The starting design was a 73-residue minibinder that laid two helices and a C-terminal tail against MT3896, an uncharacterized protein from Mycobacterium tuberculosis.

Target sequence: MSEKVESKGLADAARDHLAAELARLRQRRDRLEVEVKNDRGMIGDHGDAAEAIQRADELAILGDRINELDRRLRTGPTPWSGSETLPGGTEVTLRFPDGEVVTMHVISVVEETPVGREAETLTARSPLGQALAGHQPGDTVTYSTPQGPNQVQLLAVKLPS

Starting binder: SREAYEEVFERLMRLIEARVDELVREYARRRGLEEGEEAKRYLEEVRRRLLERRAEKLRKARDRTPALIPAEQ

Folding the sequences together gives this model.
């Protein structure tokens, strides 16, 4: 009945989320590999070519993400008690009020955004990035959006290796 | 502010455009699409369609996850 028990439960929830995400990504990769292989045997118009180029790039991005998640699961979360700024390369796992859990990659400047993963990217100096920096796993964090204040729960932090 | 969001969107589009240009160049090399008017027109249309797809994906991501865009001062 201590902070250790609650902290352990949060780490397990974050790990379970990452494991489920990894499984989903592997299934998506397997399907996409078939499509990319089929594309290589095709001669088509410029619309078919654009689709083939898009699928091949998505497969490469997906492969990199699978490797990142696999590495993260093997190494586990990093102890974190808050700081002035989230370091670039940090990953944070968040629970939103609707119950959705998301893992986001922290960058320092917009130009560090991984093309193809924009929706999973968080700048350190954004309202959410600044709010998260001052908190630790387990905390409910309030931050400003153009639509008003919002809340998330910080589940886990992984500092860059 | 909306100006800050538009600035960030434009910066992201420049990154996307650079990536698309790289991908189209590699495609052209692999397919042996030589210099020539017909090949150039073909590749430009491929580029245009790819950019349109990626721009639409970015707009949807921006609309759903406003916390991703920094608050500019």
């Amino acid at each position: 009945m201590s902070e250790k028990v609650e902290s352990k439960g949060l780490a397990d929830a974050a790990r379970d989320h990452l494991a489920a995400e990894l499984a989903r990504l592997r299934q998506r990769r397997d399907r996409l590999e078939v499509e990319v292989k089929n594309d290589r045997g095709m001669i088509g118009d410029h619309g078919d070519a654009a689709e083939a180029i898009q699928r091949a790039d998505e497969l490469a991005i997906l492969g990199d993400r699978i490797n990142e998640l696999d590495r993260r699961l093997r190494t586990g979360p990093t102890p974190w008690s808050g700081s002035e700024t989230l370091p670039g390369g940090t990953e944070v796992t968040l629970r939103f009020p609707d119950g959705e859990v998301v893992t986001m990659h922290v960058i320092s400047v917009v130009e560090e955004t991984p093309v193809g993963r924009e929706a999973e990217t968080l700048t350190a100096r954004s309202p959410l990035g600044q709010a998260l920096a001052g908190h630790q796993p387990g905390d409910t964090v309030t931050y400003s959006t153009p639509q008003g204040p919002n809340q998330v729960q910080l589940l886990a932090v992984k500092l860059p290796s | 502010s909306r100006e800050a969001y538009e600035e960030v969107f434009e910066r992201l589009m420049r990154l996307i455009e650079a990536r698309v240009d790289e991908l189209v160049r590699e495609y052209a090399r692999r397919r042996g699409l030589e210099e020539g008017e017909e090949a150039k027109r073909y590749l430009e249309e491929v580029r245009r369609r790819l950019l349109e797809r990626r721009a639409e994906k970015l707009r949807k991501a921006r609309d759903r996850t406003p916390a991703l865009i920094p608050a500019e001062q």

On the binder's first helix, Val8, Arg11, Leu12 and Leu15 covered target Val110, Glu111 and Thr113. Binder Leu23, Tyr27, Val46 and Leu50 gathered around the target helix bearing Ala49 and Ile53, while Arg19, Arg53 and Arg54 formed salt bridges to target Glu51 and Asp57. The tail reached target Thr121 and Pro127.

Nothing was measured in a laboratory: all structures were predicted, and each effect was judged by the model's scoring of the interface.

## Design 1

With p.Leu15Arg + p.Glu45Gly + p.Arg53His + p.Lys57Arg, predicted binding was essentially unchanged. Binder Arg15 exchanged packing against target Glu111 for a hydrogen bond to the target's Thr113 backbone. Salt bridges to target Glu51 and Glu58 disappeared, although binder His53 hydrogen-bonded to the former. Gains and losses may have cancelled; the start remained the working design.

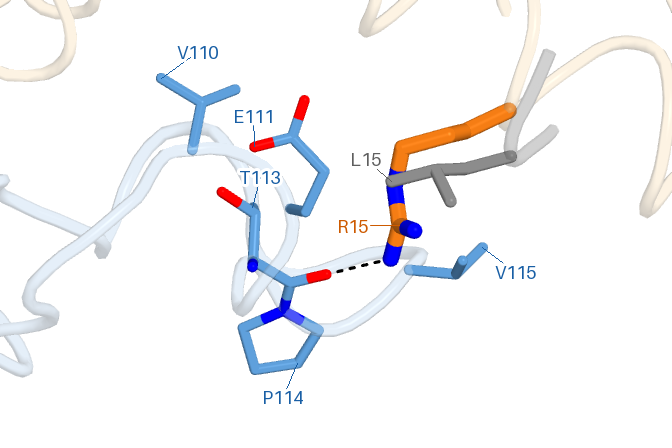
Binder p.Leu15Arg beside target Val110, Glu111, Thr113 and Val115, with the old side chain gray, the new orange and the target blue. Each close-up shows one of several predicted models, with close polar atoms joined by dashes; the text follows the consensus of the predictions, so the two can differ.

## Design 2

The combination p.Leu15Arg + p.Leu50His + p.Glu56Arg was far inferior by the score. The binder could no longer be placed reliably. Its Leu50 had rested against target Ile53 and Gln54, where polar histidine plausibly fitted poorly, though that mutation was not isolated.

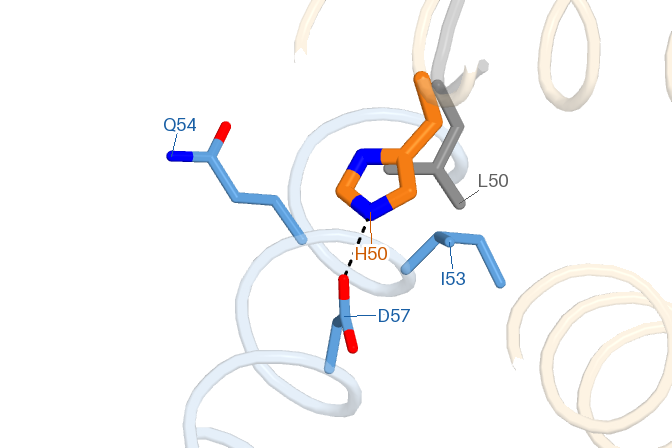
Binder p.Leu50His near target Ile53, Gln54 and Asp57, with the old binder superimposed on the new pose.

## Design 3

After p.Arg19Trp + p.Val46Asn + p.Leu58Lys + p.Leu68Ser, the modelled interface deteriorated sharply. No dependable pose emerged. The mutations removed the charge paired with target Asp57 and made three hydrophobic contact residues polar; any of these changes could have contributed.

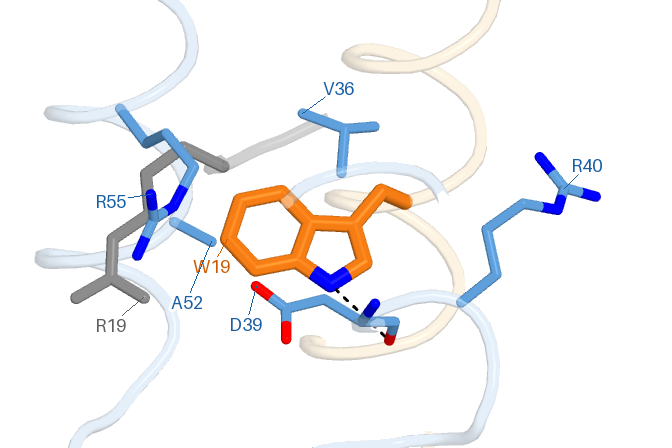
Binder p.Arg19Trp near target Asp39, Arg40, Ala52 and Arg55, with the old binder superimposed on the new pose.

## Design 4

Predicted binding was reduced by p.Leu15Arg + p.Glu35Asp + p.Ile69Val. Binder Arg15 gained hydrogen bonds to the backbone of target Glu111 and Thr113, but binder Val8 left target Val110. The other two mutated residues held no lasting contact. The added bonds may not have repaid the disturbed packing.

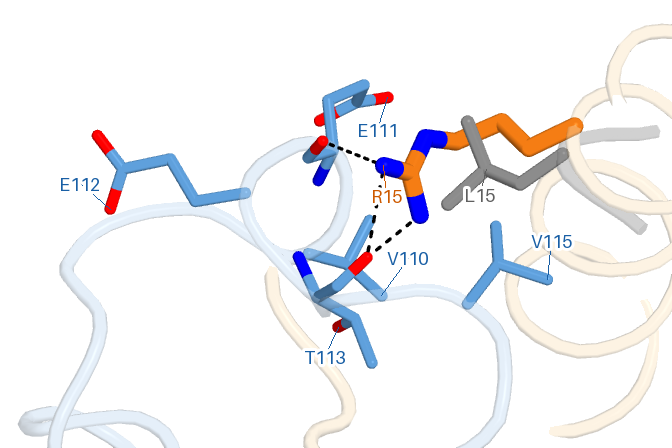
Binder p.Leu15Arg beside target Val110, Glu111, Thr113 and Val115.

## Design 5

The set p.Arg2Asp + p.Val24Ile + p.Arg30Glu + p.Arg62Met was superior by the score and became the working design. Of the new residues, only Ile24 reached the target, grazing its Ile53. Elsewhere, binder Tyr42 gained packing against target Ala49, and binder Leu68 against target Glu118. These small changes did not clearly explain the gain.

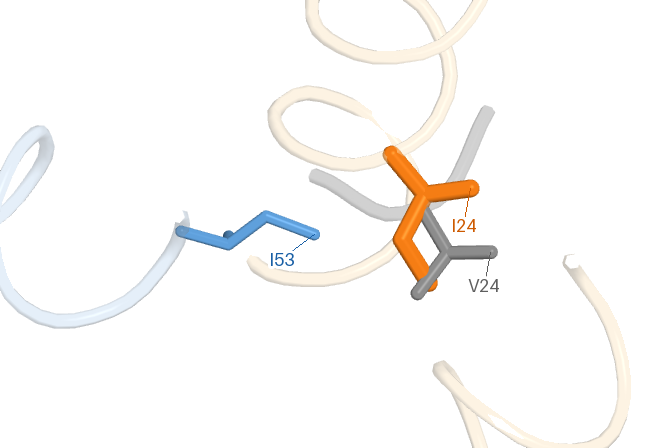
Binder p.Val24Ile beside target Ile53.

## Design 6

Introducing p.Arg11Leu + p.Leu12Met + p.Tyr42Ser left predicted binding about the same, and the set was not kept. Binder Leu11 and Met12 still covered target Val110, but the salt bridge to target Glu111 vanished, and binder Ser42 lost the tyrosine's contacts. Neither loss seemed critical, although a new bridge from binder Arg49 to target Asp48 may have compensated.

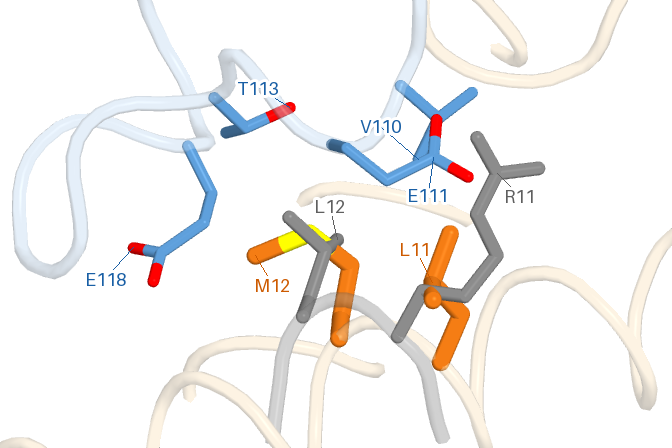
Binder p.Arg11Leu + p.Leu12Met beside target Val110, Glu111, Thr113 and Glu118.

## Design 7

The modelled interface deteriorated with p.Val46Phe + p.Ile69Thr + p.Ala71Glu. Binder Val46 had nestled among target His46, Ala49 and Ala50; phenylalanine retained only Ala49, suggesting that the ring was too bulky. In the tail, Glu71 formed a salt bridge with target Arg125 but lost the backbone hydrogen bond to it.

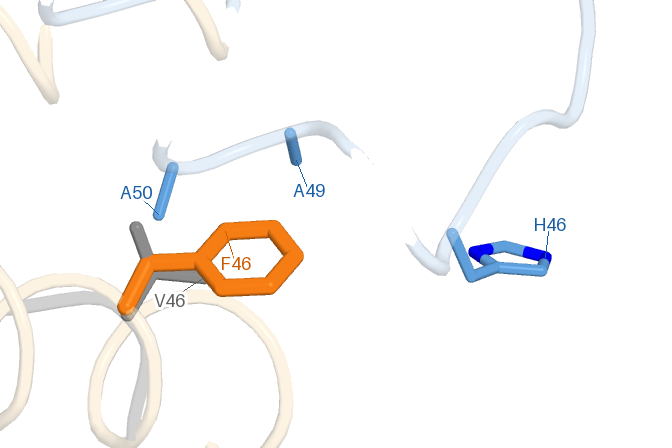
Binder p.Val46Phe near target His46, Ala49 and Ala50, with the old binder superimposed on the new pose.

## Design 8

With p.Ala4Glu + p.Val20Ile + p.Glu72Arg, predicted binding was slightly improved, giving a new working design. None of these residues touched the target consistently, so the effect was presumably indirect. Binder Leu50 added packing against target Ala50, and binder Arg49 paired with target Asp48, while some packing around target His46 was lost.

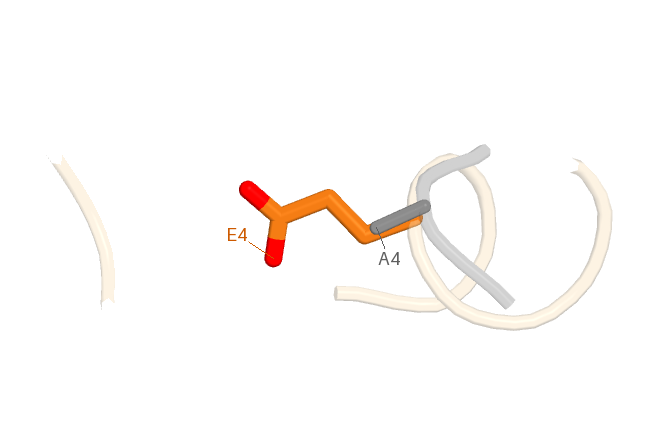
Binder p.Ala4Glu, with no target residue near enough to draw.

## Design 9

The mutations p.Ile24Tyr + p.Arg54Lys + p.Pro70Trp proved far inferior by the score. Binder Arg54 had bridged target Asp57 and Glu118, whereas lysine, lacking the broad guanidinium group, held only Asp57. The pose shifted, and binder positions 23 and 24 lost touch with target Ile53. A backbone hydrogen bond from binder Trp70 to target Thr123 apparently could not compensate.

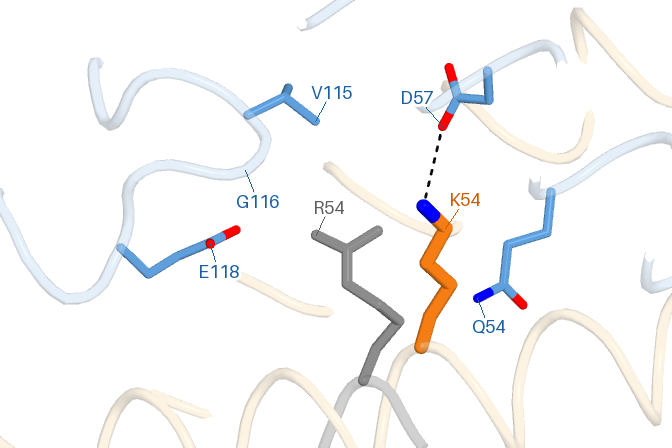
Binder p.Arg54Lys among target Gln54, Asp57, Val115 and Glu118.

## Design 10

For p.Ile16Glu + p.Ala67Trp + p.Leu68His, predicted binding was reduced. Binder Trp67 reached a hydrophobic patch around target Phe96 and Met104, and binder His68 bonded to the backbone of target Thr121 and Leu122. However, both lost their hydrogen bonds to target Thr123, and the binder moved. Its Glu16 also lay near target Glu118, probably adding repulsion.

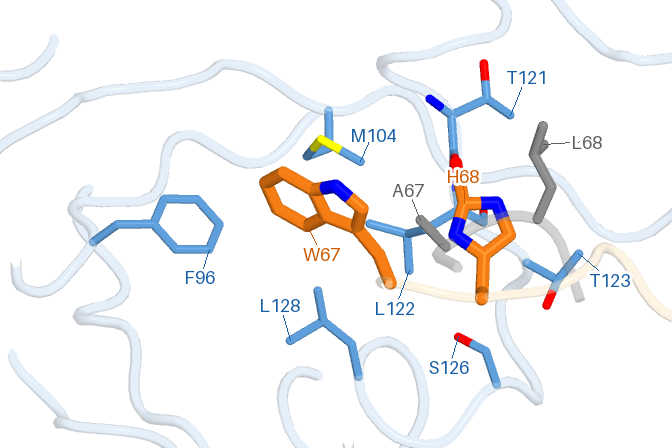
Binder p.Ala67Trp + p.Leu68His beside target Phe96, Met104, Thr121, Leu122 and Thr123.

## Design 11

The set p.Lys60Arg + p.Asp63Lys + p.Thr65Pro + p.Ala71Glu was comparable by the score and was not retained. Binder Arg60 and Lys63 stayed off the interface. Binder Pro65 met target Phe96, perhaps offsetting the backbone bond to target Arg125 that binder Glu71 gave up.

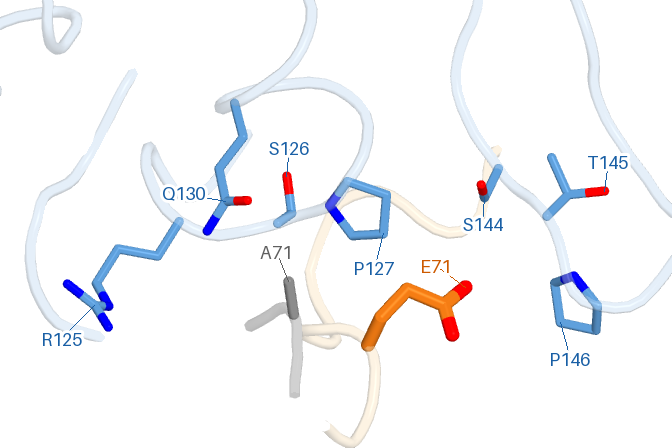
Binder p.Ala71Glu near target Arg125, Ser126, Pro127 and Gln130.

## Design 12

After p.Leu33Asn + p.Ala67Asn + p.Ala71Asn, the modelled interface held level, and the working design stood. Binder Asn33 made no stable contact. Both tail asparagines preserved the backbone pairing with target Thr123 and Arg125, which may explain their tolerance; an added hydrogen bond to target Gln130 brought no evident benefit.

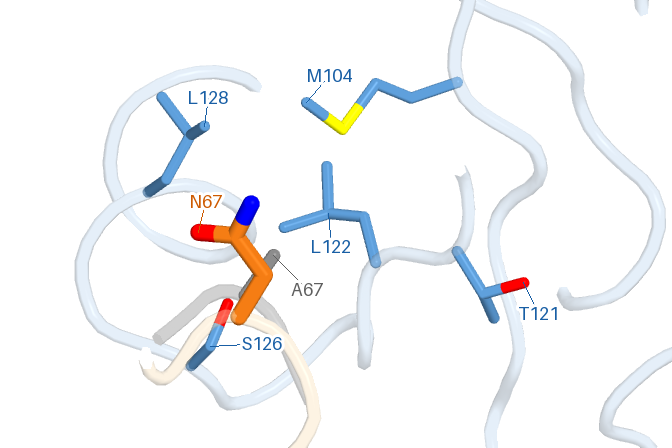
Binder p.Ala67Asn beside target Met104, Leu122, Ser126 and Leu128.

## Design 13

Predicted binding was effectively unchanged by p.Gly36Asp + p.Tyr42Arg + p.Ile69Val, which were not adopted. Binder Arg42 traded the tyrosine's contacts with target Ala49 for a salt bridge to target Asp45, again suggesting a permissive position. The other two mutated residues made little or no contact.

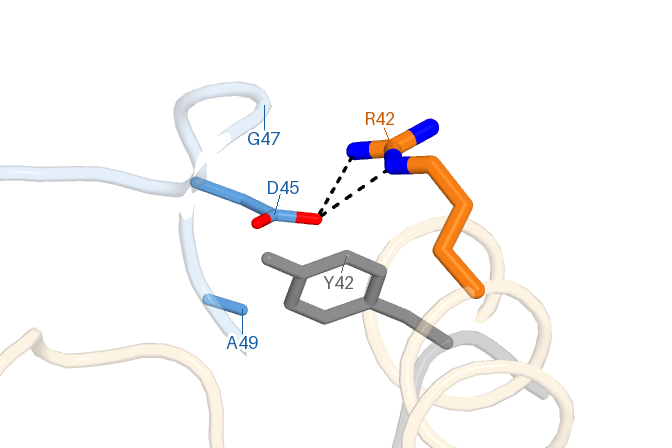
Binder p.Tyr42Arg beside target Asp45, Gly47 and Ala49.

## Design 14

The combination p.Leu15Arg + p.Arg49Glu + p.Ala71Glu was inferior by the score. Binder Glu49 lost the bridge to target Asp48, while binder Glu71 kept its backbone pairing. Binder Arg15 again bonded to the target backbone as a neighbour, this time Arg11, left target Val110. That recurring loss cast suspicion on p.Leu15Arg.

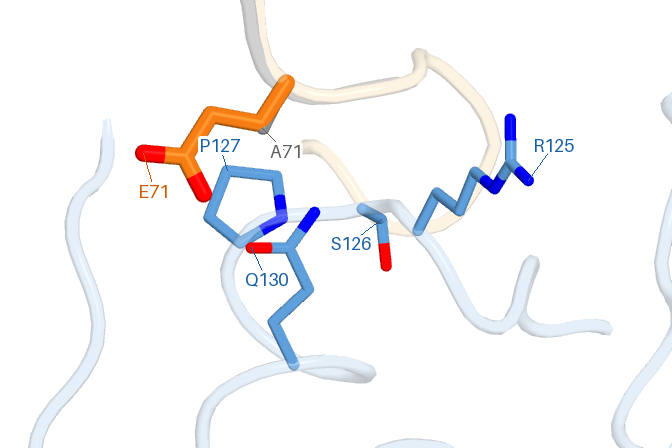
Binder p.Ala71Glu beside target Arg125, Ser126, Pro127 and Gln130.

## Design 15

With p.Ala18Glu + p.Arg25Glu + p.Arg49Glu, the modelled interface improved slightly, and the set was kept. Binder Glu18 and Glu25 did not engage the target. Binder Glu49 leaned on target Ala50 instead of bridging to target Asp48, so that bridge appeared dispensable. New contacts from binder Arg31 and Leu33 to the target loop at Met42 and Ile43 may have supplied the gain.

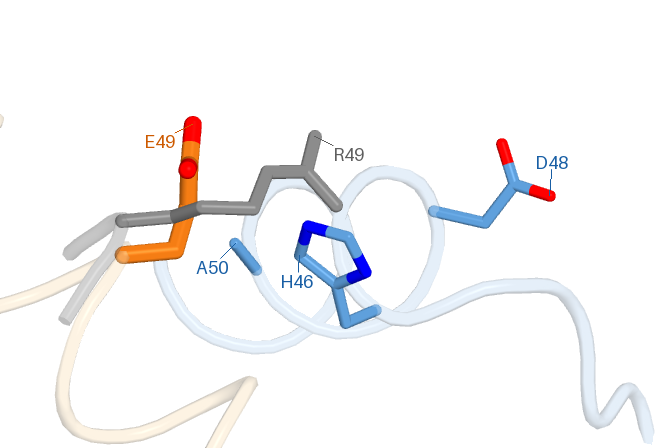
Binder p.Arg49Glu beside target His46, Asp48 and Ala50.

## The resulting binder

Design 15, which also carried the mutations of designs 5 and 8, was the best overall and far superior to the start by the score.

Final binder: SDEEYEEVFERLMRLIEERIDELIEEYARERGLEEGEEAKRYLEEVRRELLERRAEKLRKAMDRTPALIPARQ

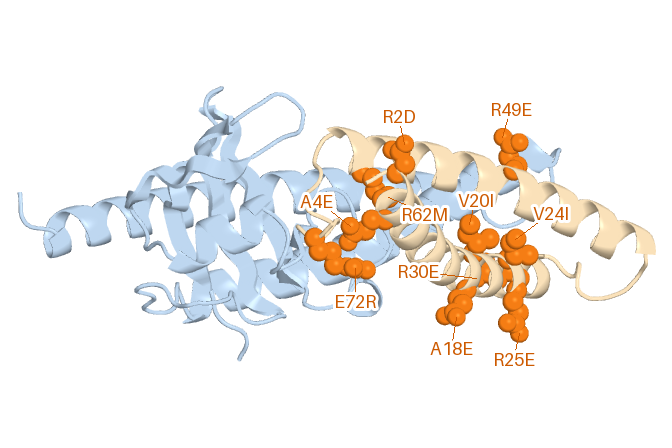
The final complex, with the target pale blue, the binder pale orange and side chains that differ from the start as orange spheres.

The predictions favored conserving the central contacts and adjusting their surroundings. Retained mutations lay mostly outside the interface and together made the binder more negative, although charge was never tested alone. Because mutations came in groups, each positional preference remains an inference.

Against the target's Ala49–Ile53 surface, the favored binder offered hydrophobic Leu23, Tyr27 and Leu50 with compact Val46. Nonpolar binder residues at 8, 12 and 15 covered the target's Val110 region, and arginines at 19, 53 and 54 met target Asp57, Glu51 and Glu118. Binder Arg31 held the target's Met42 loop, while small residues at tail positions 67 and 71 allowed backbone pairing with target Thr123 and Arg125. Binder positions 11, 42 and 49 accepted varied chemistry.

The predictions disfavored sets that put bulky aromatics at binder positions 19, 24, 46, 67 or 70, polar residues at 46 or 50, lysine at 54, or an acid at 16 beside target Glu118. Arginine at binder position 15 never accompanied an improvement, despite its extra hydrogen bonds.